# Tuning a nanobody against a bacterial anti-sigma factor antagonist

A phenylalanine sits in the loop just beyond a helix of the target, a bacterial anti-sigma factor antagonist. Nearby lie an acidic loop and several strands bearing hydrophobic side chains. A nanobody was designed against this surface, then varied by a script. All structures were computed, and each change in binding reflects a model's assessment of the interface rather than a measurement.

Target sequence: MQQITTGDFQVIDNCLMIRLPEEIDHHGAGIICENADKYLLREDVGNVVFDFENTRFMDSSGIGLIMGRYRKISCFGGRVYAIHVDRQIQKIFRLSGLNKIVEVLES

Starting nanobody: QVQLVESGGGVVQAGGSLRLSCAASGSLSSMNRVAWYRQAPGNVRRLVAAINPRTDETNYEDSVRGRFTISRDNAENTVSLQMNSLKPEDTAIYYCNVRVQRPGTPFLDNSWGQGTQVTVSS

Computed backbone of the complex, before any changes:
């Protein structure tokens, strides 16, 4: 059983929690998008949290994953959050413009 | 806690129209989502229509699309559901719902009204 496919997604109080893998590349981002979108079709999801606790690397595919989920939920008043964001990921947020649409929370 | 009061339910013949209204104690423009749900006898409560009160973007269940319209009036602090071309299958208790951000968290709190009965006779 692969760890990436178990415990990655959880809904708590209308918030979809997504635990991201160590590296987010094109293939992994696609799988995460497909799975996340199944939850976003459910009426009980309003906000999304991306958890970077295990994440070491994220390329443009990861940026697109986050941006795409923002576009999907913002039209219904939803917001996107990030937790466990270290200095390196914060720099990627700033350079990519994700800091303008993602709220970083202390966890 | 947001207080919600629904009105406008009643009995109508198939093909008729009704307009439901929901008055809220809190400012609608500060809420994440305002919605109408319905519950037919023996069924779970299901989403009918939703609106983002800051952008006016809407979403509808497929079975009501084109017949029902959700709208808001910030001056009156109300949300309405215009129901046209009503069918016996639309018979249910209709509930107003709001989602409000729990301060300092990504979590949402739901508040519900008491419901208003809509009965569509054939």
């Amino acid at each position: 059983m692969q760890q990436i496919t178990t415990g990655d997604f959880q809904v708590i109080d209308n918030c979809l929690m997504i635990r991201l893998p160590e590296e987010i590349d094109h293939h992994g981002a696609g799988i995460i998008c497909e799975n996340a979108d199944k939850y976003l079709l459910r009426e009980d999801v309003g906000n999304v949290v991306f958890d970077f606790e295990n994440t070491r690397f994220m390329d443009s595919s990861g940026i697109g994953l986050i941006m795409g989920r923002y576009r999907k939920i913002s039209c219904f008043g939803g917001r996107v959050y990030a937790i466990h964001v270290d200095r390196q990921i914060q720099k990627i947020f700033r350079l990519s413009g994700l800091n303008k649409i993602v709220e970083v929370l202390e966890s | 806690q947001v207080q919600l009061v629904e009105s406008g339910g009643g009995v109508v013949q198939a093909g008729g129209s009704l307009r439901l209204s929901c008055a809220a104690s809190g400012s609608l423009s500060s809420m994440n989502r305002v919605a109408w749900y319905r519950q037919a006898p023996g069924n779970v409560r299901r989403l009918v229509a939703a609106i983002n009160p800051r952008t006016d973007e809407t979403n509808y269940e497929d079975s009501v699309r084109g017949r029902f319209t959700i709208s808001r009036d910030n001056a009156e602090n109300t949300v309405s559901l215009q129901m046209n071309s009503l069918k016996p299958e639309d018979t249910a208790i209709y509930y107003c719902n709001v989602r409000v951000q729990r301060p300092g968290t990504p979590f949402l709190d739901n508040s519900w009204g008491q419901g208003t009965q809509v009965t569509v006779s054939s």

Residues are numbered sequentially along each chain, not by an antibody scheme. Substitutions are always in the binder, and each trial was built on and compared with the best design so far, called the reference.

## CDR2 and the middle of CDR3

Following N52L, the binder was predicted to bind about as tightly as the reference. This CDR2 asparagine had only grazed target S74, F76 and G77. Leucine settled against F76, a natural hydrophobic partner, but binder E57 lost touch with target C75. The changes may have cancelled, and the starting design remained the reference.

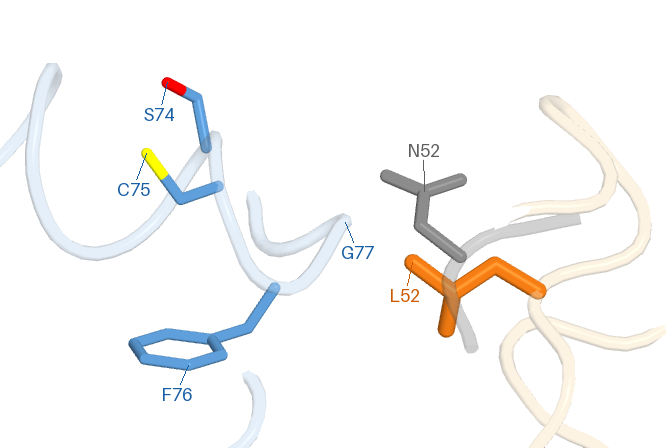
N52L near target S74, C75, F76 and G77, with the old side chain gray, the new one orange and target residues blue. Dashes in these pictures mark polar contacts in a single prediction; the text goes by what most predictions agree on, which may be fewer bonds.

With P106G, the binder likely ranked below the reference. This CDR3 proline had nestled against target C15, V49, Y81 and L105, while its backbone hydrogen-bonded to target N47. Glycine offers neither the ring's surface nor its rigidity, and the variant could not be placed reliably.

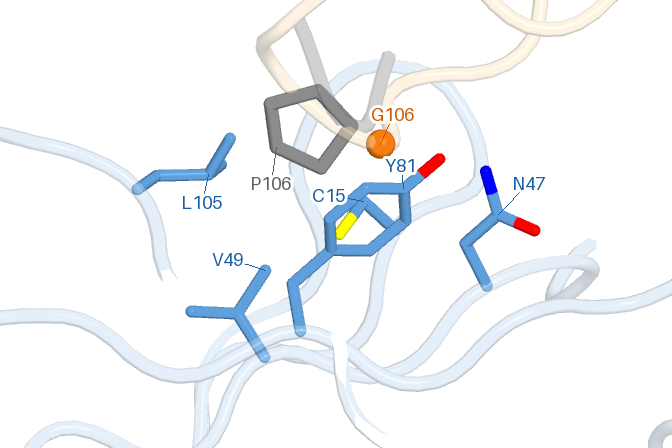
P106G overlaid on the earlier pose, with target C15, N47, V49, Y81 and L105.

Once R33K/E57N/P106T was in the sequence, predicted affinity was far lower. In CDR1, R33 had brushed target E43 and F76, while E57 in CDR2 had leaned on target C75. No dependable complex emerged. Losing the proline was a plausible cause, though this trial could not separate the substitutions.

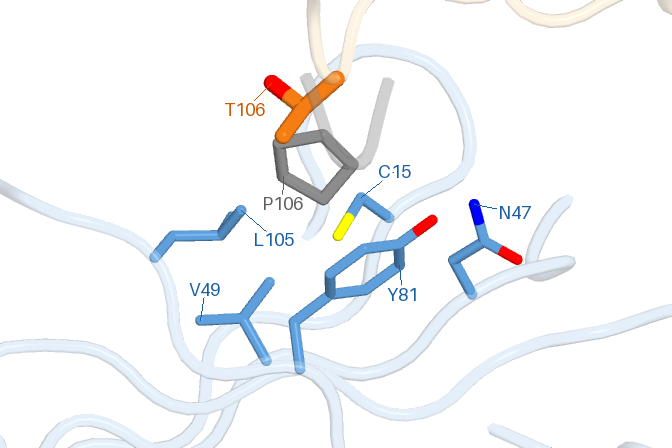
P106T overlaid on the earlier pose, with target C15, N47, V49, Y81 and L105.

The verdict on R54A was likely no change in binding. Neither arginine nor alanine at this CDR2 position held a lasting contact with the target, although binder E57 again slipped off target C75. The substitution was not kept.

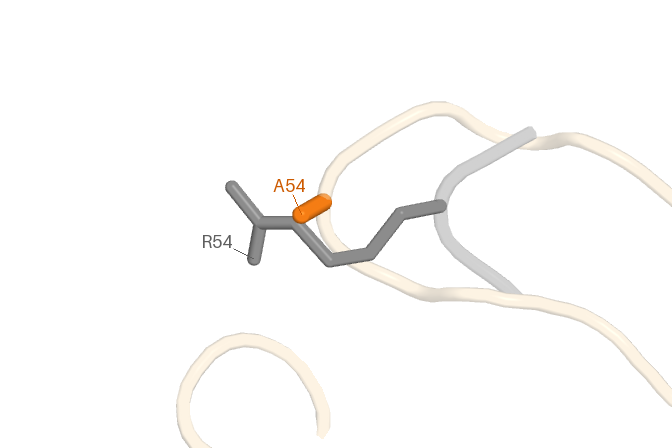
R54A, with no target residue close enough to draw.

The binder with N59D was a far weaker predicted hit than the reference. This CDR2 asparagine had rested on target F76, and the variant's position was uncertain. Aspartate has nearly the same shape, so its charge probably suited the aromatic neighbor poorly.

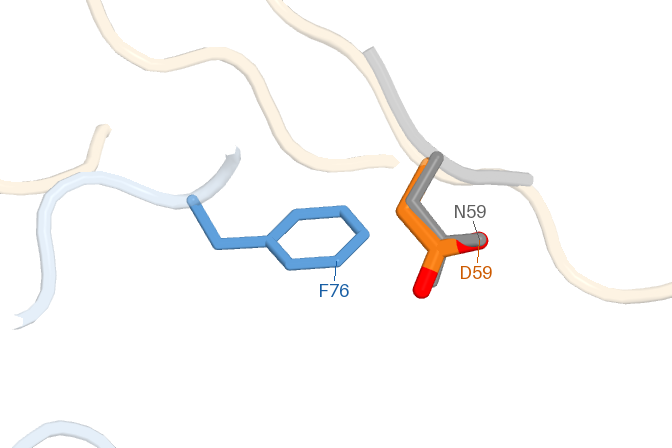
N59D overlaid on the earlier pose, beside target F76.

Following P106L, the binder was expected to bind far less tightly, and its docking was unresolved. Leucine is hydrophobic, like the patch around target V49 and Y81, but bulkier and more flexible than proline. Hydrophobicity alone was apparently not enough.

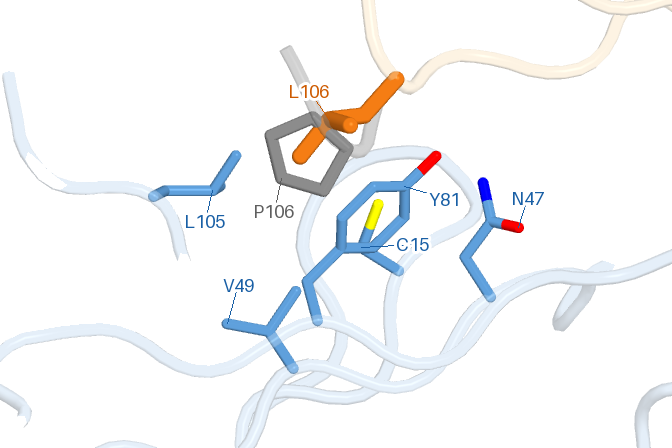
P106L with target C15, N47, V49, Y81 and L105.

## CDR1 and the target's D13 loop

With N32T, the binder likely ranked below the reference. This CDR1 asparagine had only skimmed target N47, F76 and G77, yet threonine left the model without a convincing complex. Such light contacts did not explain the loss.

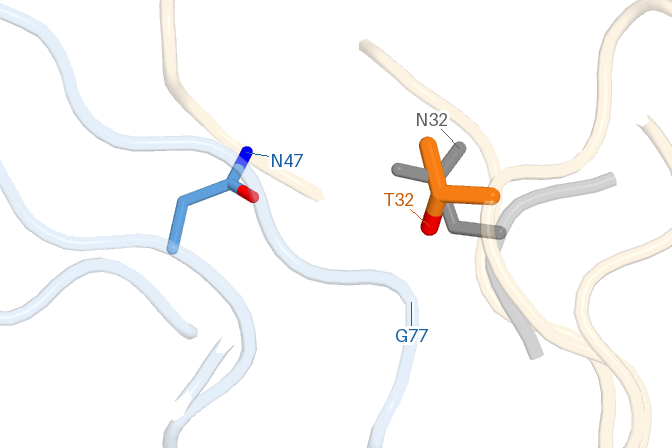
N32T near target N47 and G77.

Once R102Y was in place, computed affinity was far lower. The CDR3 arginine had formed a salt bridge with target D13, which neutral tyrosine cannot do. That may be why no reliable binding position was found.

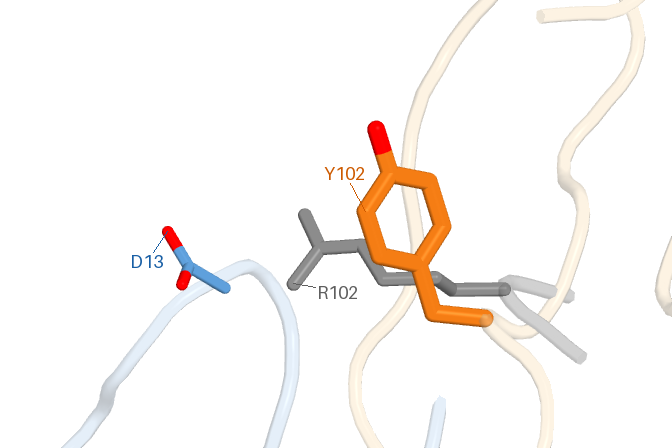
R102Y beside target D13.

For N32Q/R102W/L108I, the forecast was worse binding, with an uncertain pose. Tryptophan again removed the charge facing target D13. In CDR3, L108 had made a backbone-to-backbone hydrogen bond with D13 and lain against target N14, G46 and N47. Isoleucine's branching might have disturbed that fit, but no single substitution could be blamed.

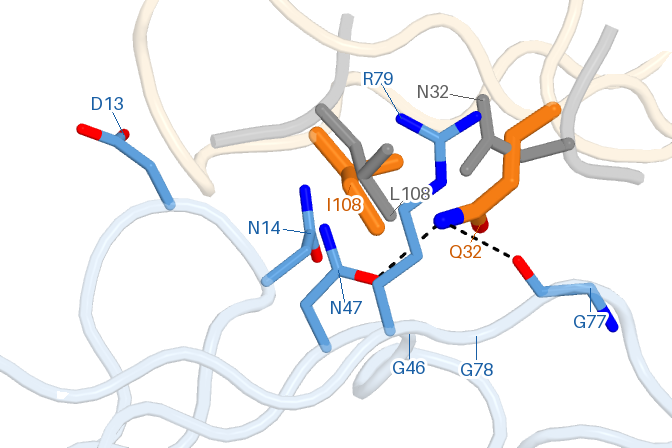
L108I and N32Q with target D13, N14, G46, N47, G77, G78 and R79.

The binder with L108F was a stronger predicted hit and became the reference. Phenylalanine kept the backbone bond to target D13 and the same neighbors, perhaps covering them better with its flat ring. Elsewhere, binder R33 gained a salt bridge with target D44, while binder E57 left target C75.

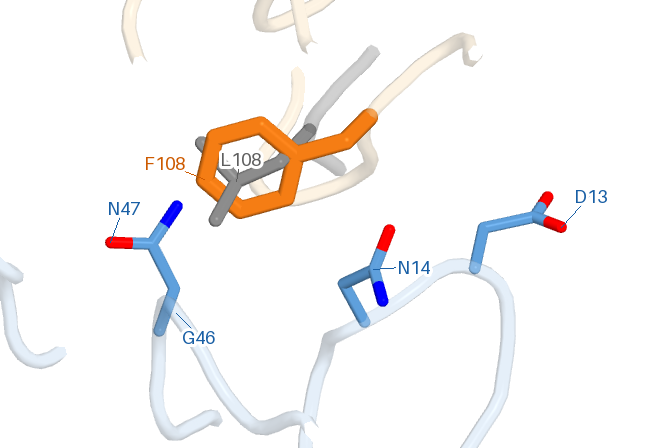
L108F with target D13, N14, G46 and N47.

## CDR2 and the flanks of CDR3

Following N52L, now alongside F108, the binder was predicted to bind more tightly, and the substitution was carried forward. Asparagine had no stable contact here, whereas leucine reached target F76. The E57 contact forfeited in the earlier attempt was already gone, which may explain why the same substitution now paid off.

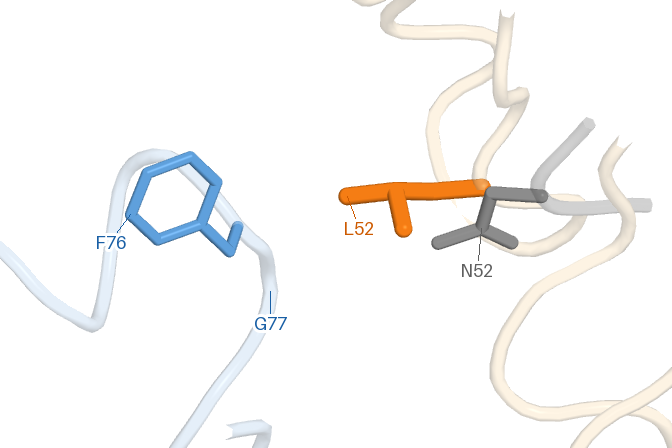
N52L near target F76 and G77.

With N110S, the binder likely ranked far below the reference. This CDR3 asparagine had hydrogen-bonded to target N14, and the shorter serine found no regular partner. Binder R54 also came close to target R79, a potentially repulsive pairing of positive charges.

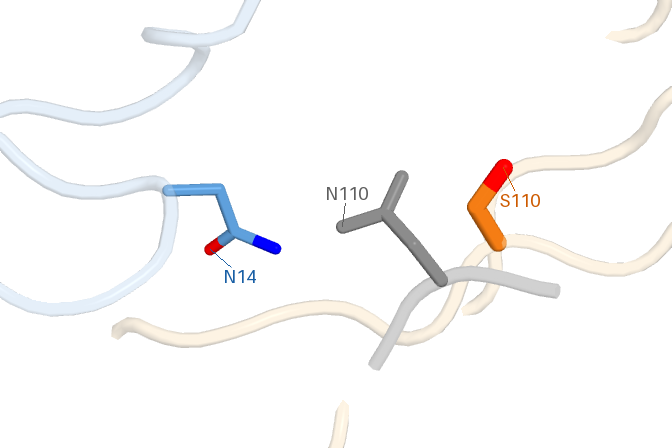
N110S beside target N14.

Once P53V was introduced, predicted affinity was far lower and the complex was poorly defined. This CDR2 proline had no persistent target contact, so the contacts offered no explanation. An effect on loop shape was possible.

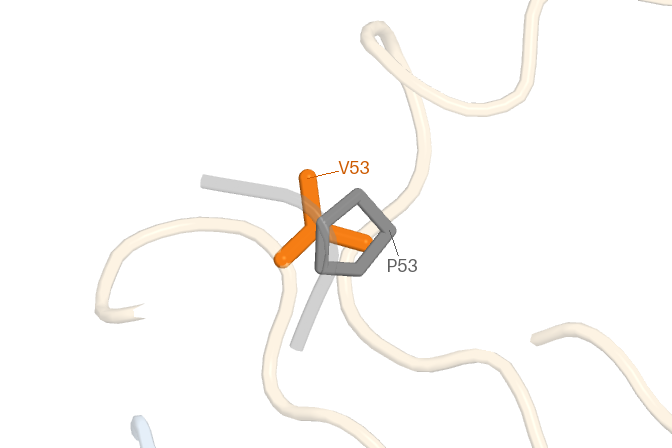
P53V overlaid on the earlier pose, with no target residue close enough to draw.

The outlook for Q101H was far worse binding. In CDR3, glutamine had hydrogen-bonded to target N47 and Y81, while histidine kept only Y81. Its stiffer ring probably could not bridge the two as the flexible amide had.

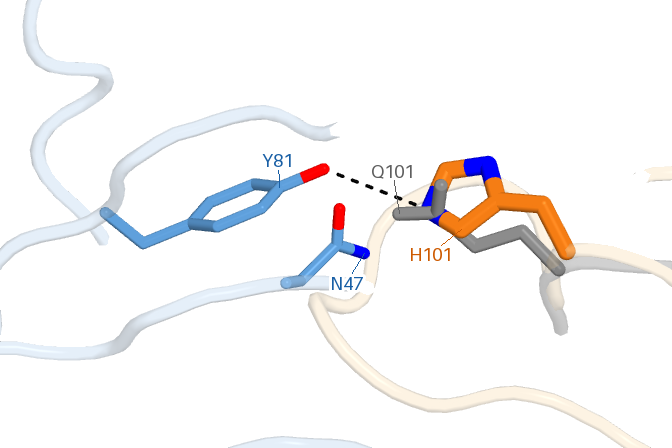
Q101H with target N47 and Y81.

The binder with P106T alone was a far weaker predicted hit, with no trustworthy placement. Threonine put a hydroxyl where the proline ring had met the target's hydrophobic patch. Like glycine and leucine, it also released the backbone constraint, suggesting that proline's geometry mattered.

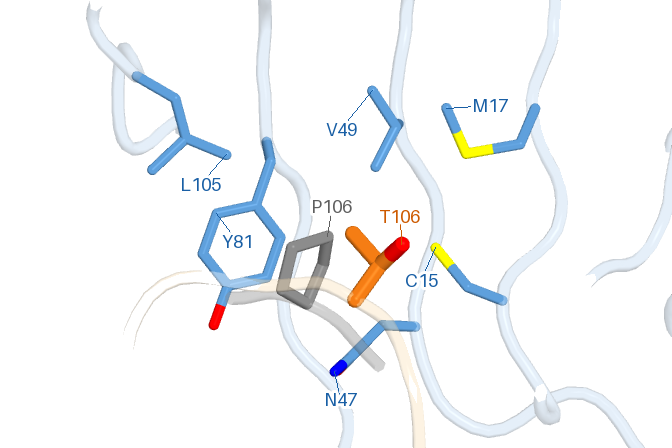
P106T overlaid on the earlier pose, with target C15, M17, N47, V49, Y81 and L105.

Following P53V/R54A/N110S, the binder was predicted to bind more tightly and became the reference, although two of these substitutions had fared badly alone. The pose shifted. Positions 53 and 54 still held no contacts, but S110 hydrogen-bonded to target D44, where asparagine had bonded to N14.

Binder R33 traded its salt bridge with target D44 for a hydrogen bond to the backbone of target F76, and framework V44 met target R42 and E43. Binder Y37 lost its bond to target D44, and binder R99 left target N14. Removing R54 may have relieved the repulsion seen with N110S alone, but the gain could only be assigned to the combination.

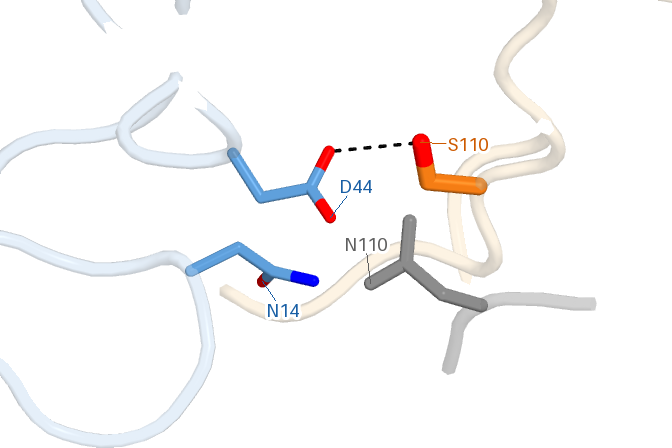
N110S with target N14 and D44.

## CDR3 and the target's F76 loop

With F108S, the binder likely ranked below the reference. Serine kept a backbone bond to target N14 and added hydrogen bonds to D13 and N14, but gave up the ring's fit against N14, G46 and N47. Binder R102 regained its salt bridge with target D13, while binder R33 lost its bond to target F76 and the framework loosened at target E43. The new polar contacts apparently did not compensate.

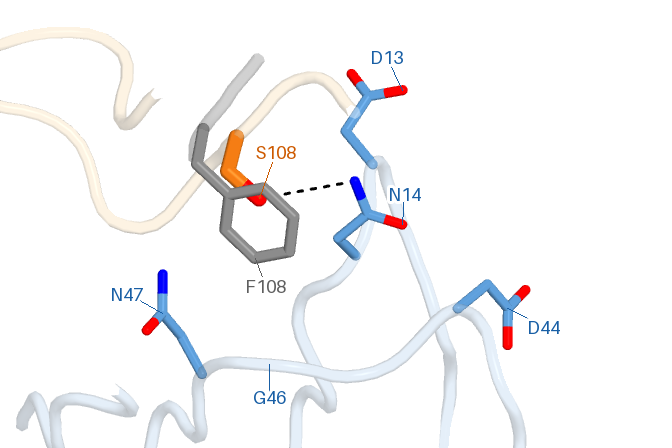
F108S with target D13, N14, D44, G46 and N47.

Once Q101K/T105P/F107G was in CDR3, expected affinity was far lower and no clear pose remained. Lysine replaced the amide bonded to target N47 and Y81, bringing a positive charge near target R79. Proline could have distorted the backbone where T105 bonded to Y81, and glycine removed the ring covering target I12, D13 and C15. Any of these could have contributed.

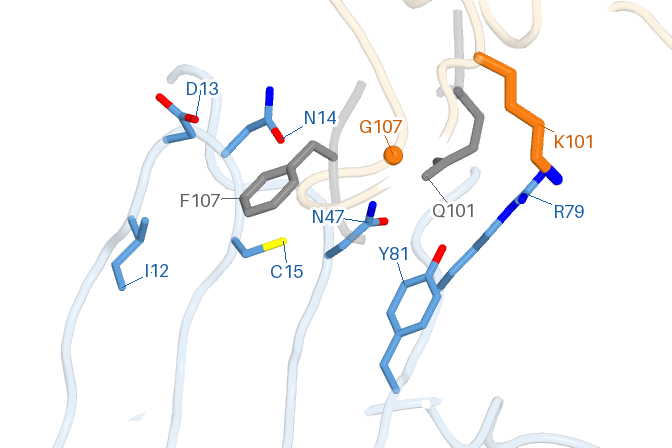
F107G and Q101K overlaid on the earlier pose, with target I12, D13, N14, C15, N47, R79 and Y81.

For R33K/N59W/R99Y, the prediction was far worse binding, with the docking in doubt. Binder R33 and N59 had hydrogen-bonded to the backbones of target F76 and C75, respectively, while R99 in CDR3 had only grazed the target's E43–G46 stretch. Lysine's shorter reach or tryptophan's bulk may have disrupted those bonds, but their effects were not isolated.

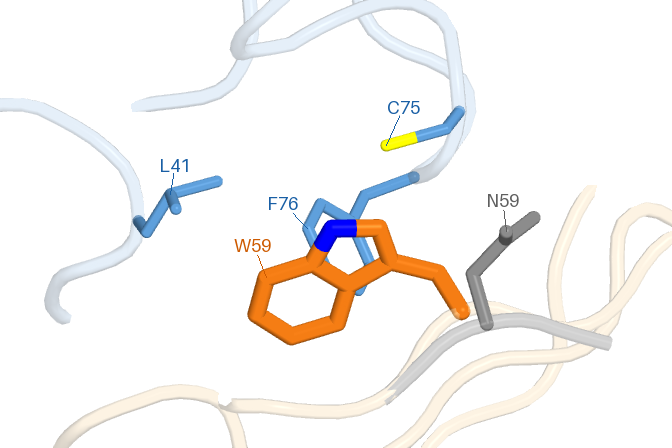
N59W overlaid on the earlier pose, with target L41, C75 and F76.

## The resulting complex

The best design carried N52L/P53V/R54A/L108F/N110S. It was predicted to bind far better than the starting nanobody, with a confidently modelled interface.

Final sequence: QVQLVESGGGVVQAGGSLRLSCAASGSLSSMNRVAWYRQAPGNVRRLVAAILVATDETNYEDSVRGRFTISRDNAENTVSLQMNSLKPEDTAIYYCNVRVQRPGTPFFDSSWGQGTQVTVSS

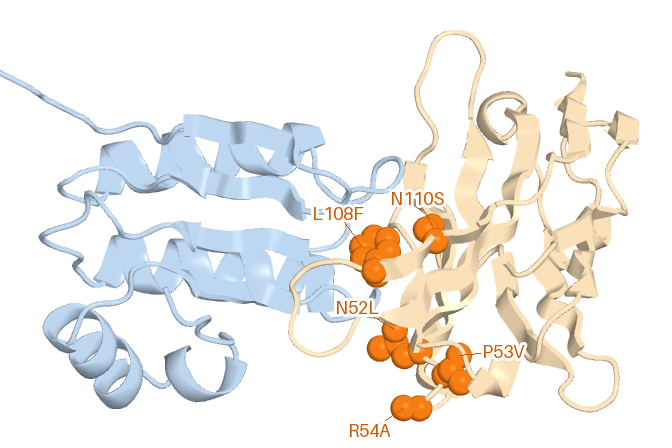
The final complex, with the target pale blue, the binder pale orange and the side chains that differ from the start as orange spheres.

## What the predictions favor

On the target's strands, the predictions favor a shaped, hydrophobic CDR3. Binder P106 fitted against target C15, V49, Y81 and L105, F108 covered target N14, G46 and N47, and Q101 bridged target N47 and Y81. Binder F107 covered target I12, D13 and C15, though it was never varied alone.

Around target F76, they favor leucine at binder position 52 and a neutral amide at 59, with R33 bonding to the target backbone. The target's L41–D44 loop was held by framework residues, including a salt bridge from binder R45 to target E43 and a hydrogen bond from binder W112 to target D44. Serine at 110 also reached D44, but was favored only together with V53 and A54.

The predictions argue against replacing binder P106, shrinking F108, or placing histidine at 101 or a negative charge at 59. Aromatics at 102 also fared poorly, although that arginine's salt bridge was absent from the final pose. Positions 32 and 53 deserve caution despite their scant contacts, and any substitution is best judged in the sequence that will carry it.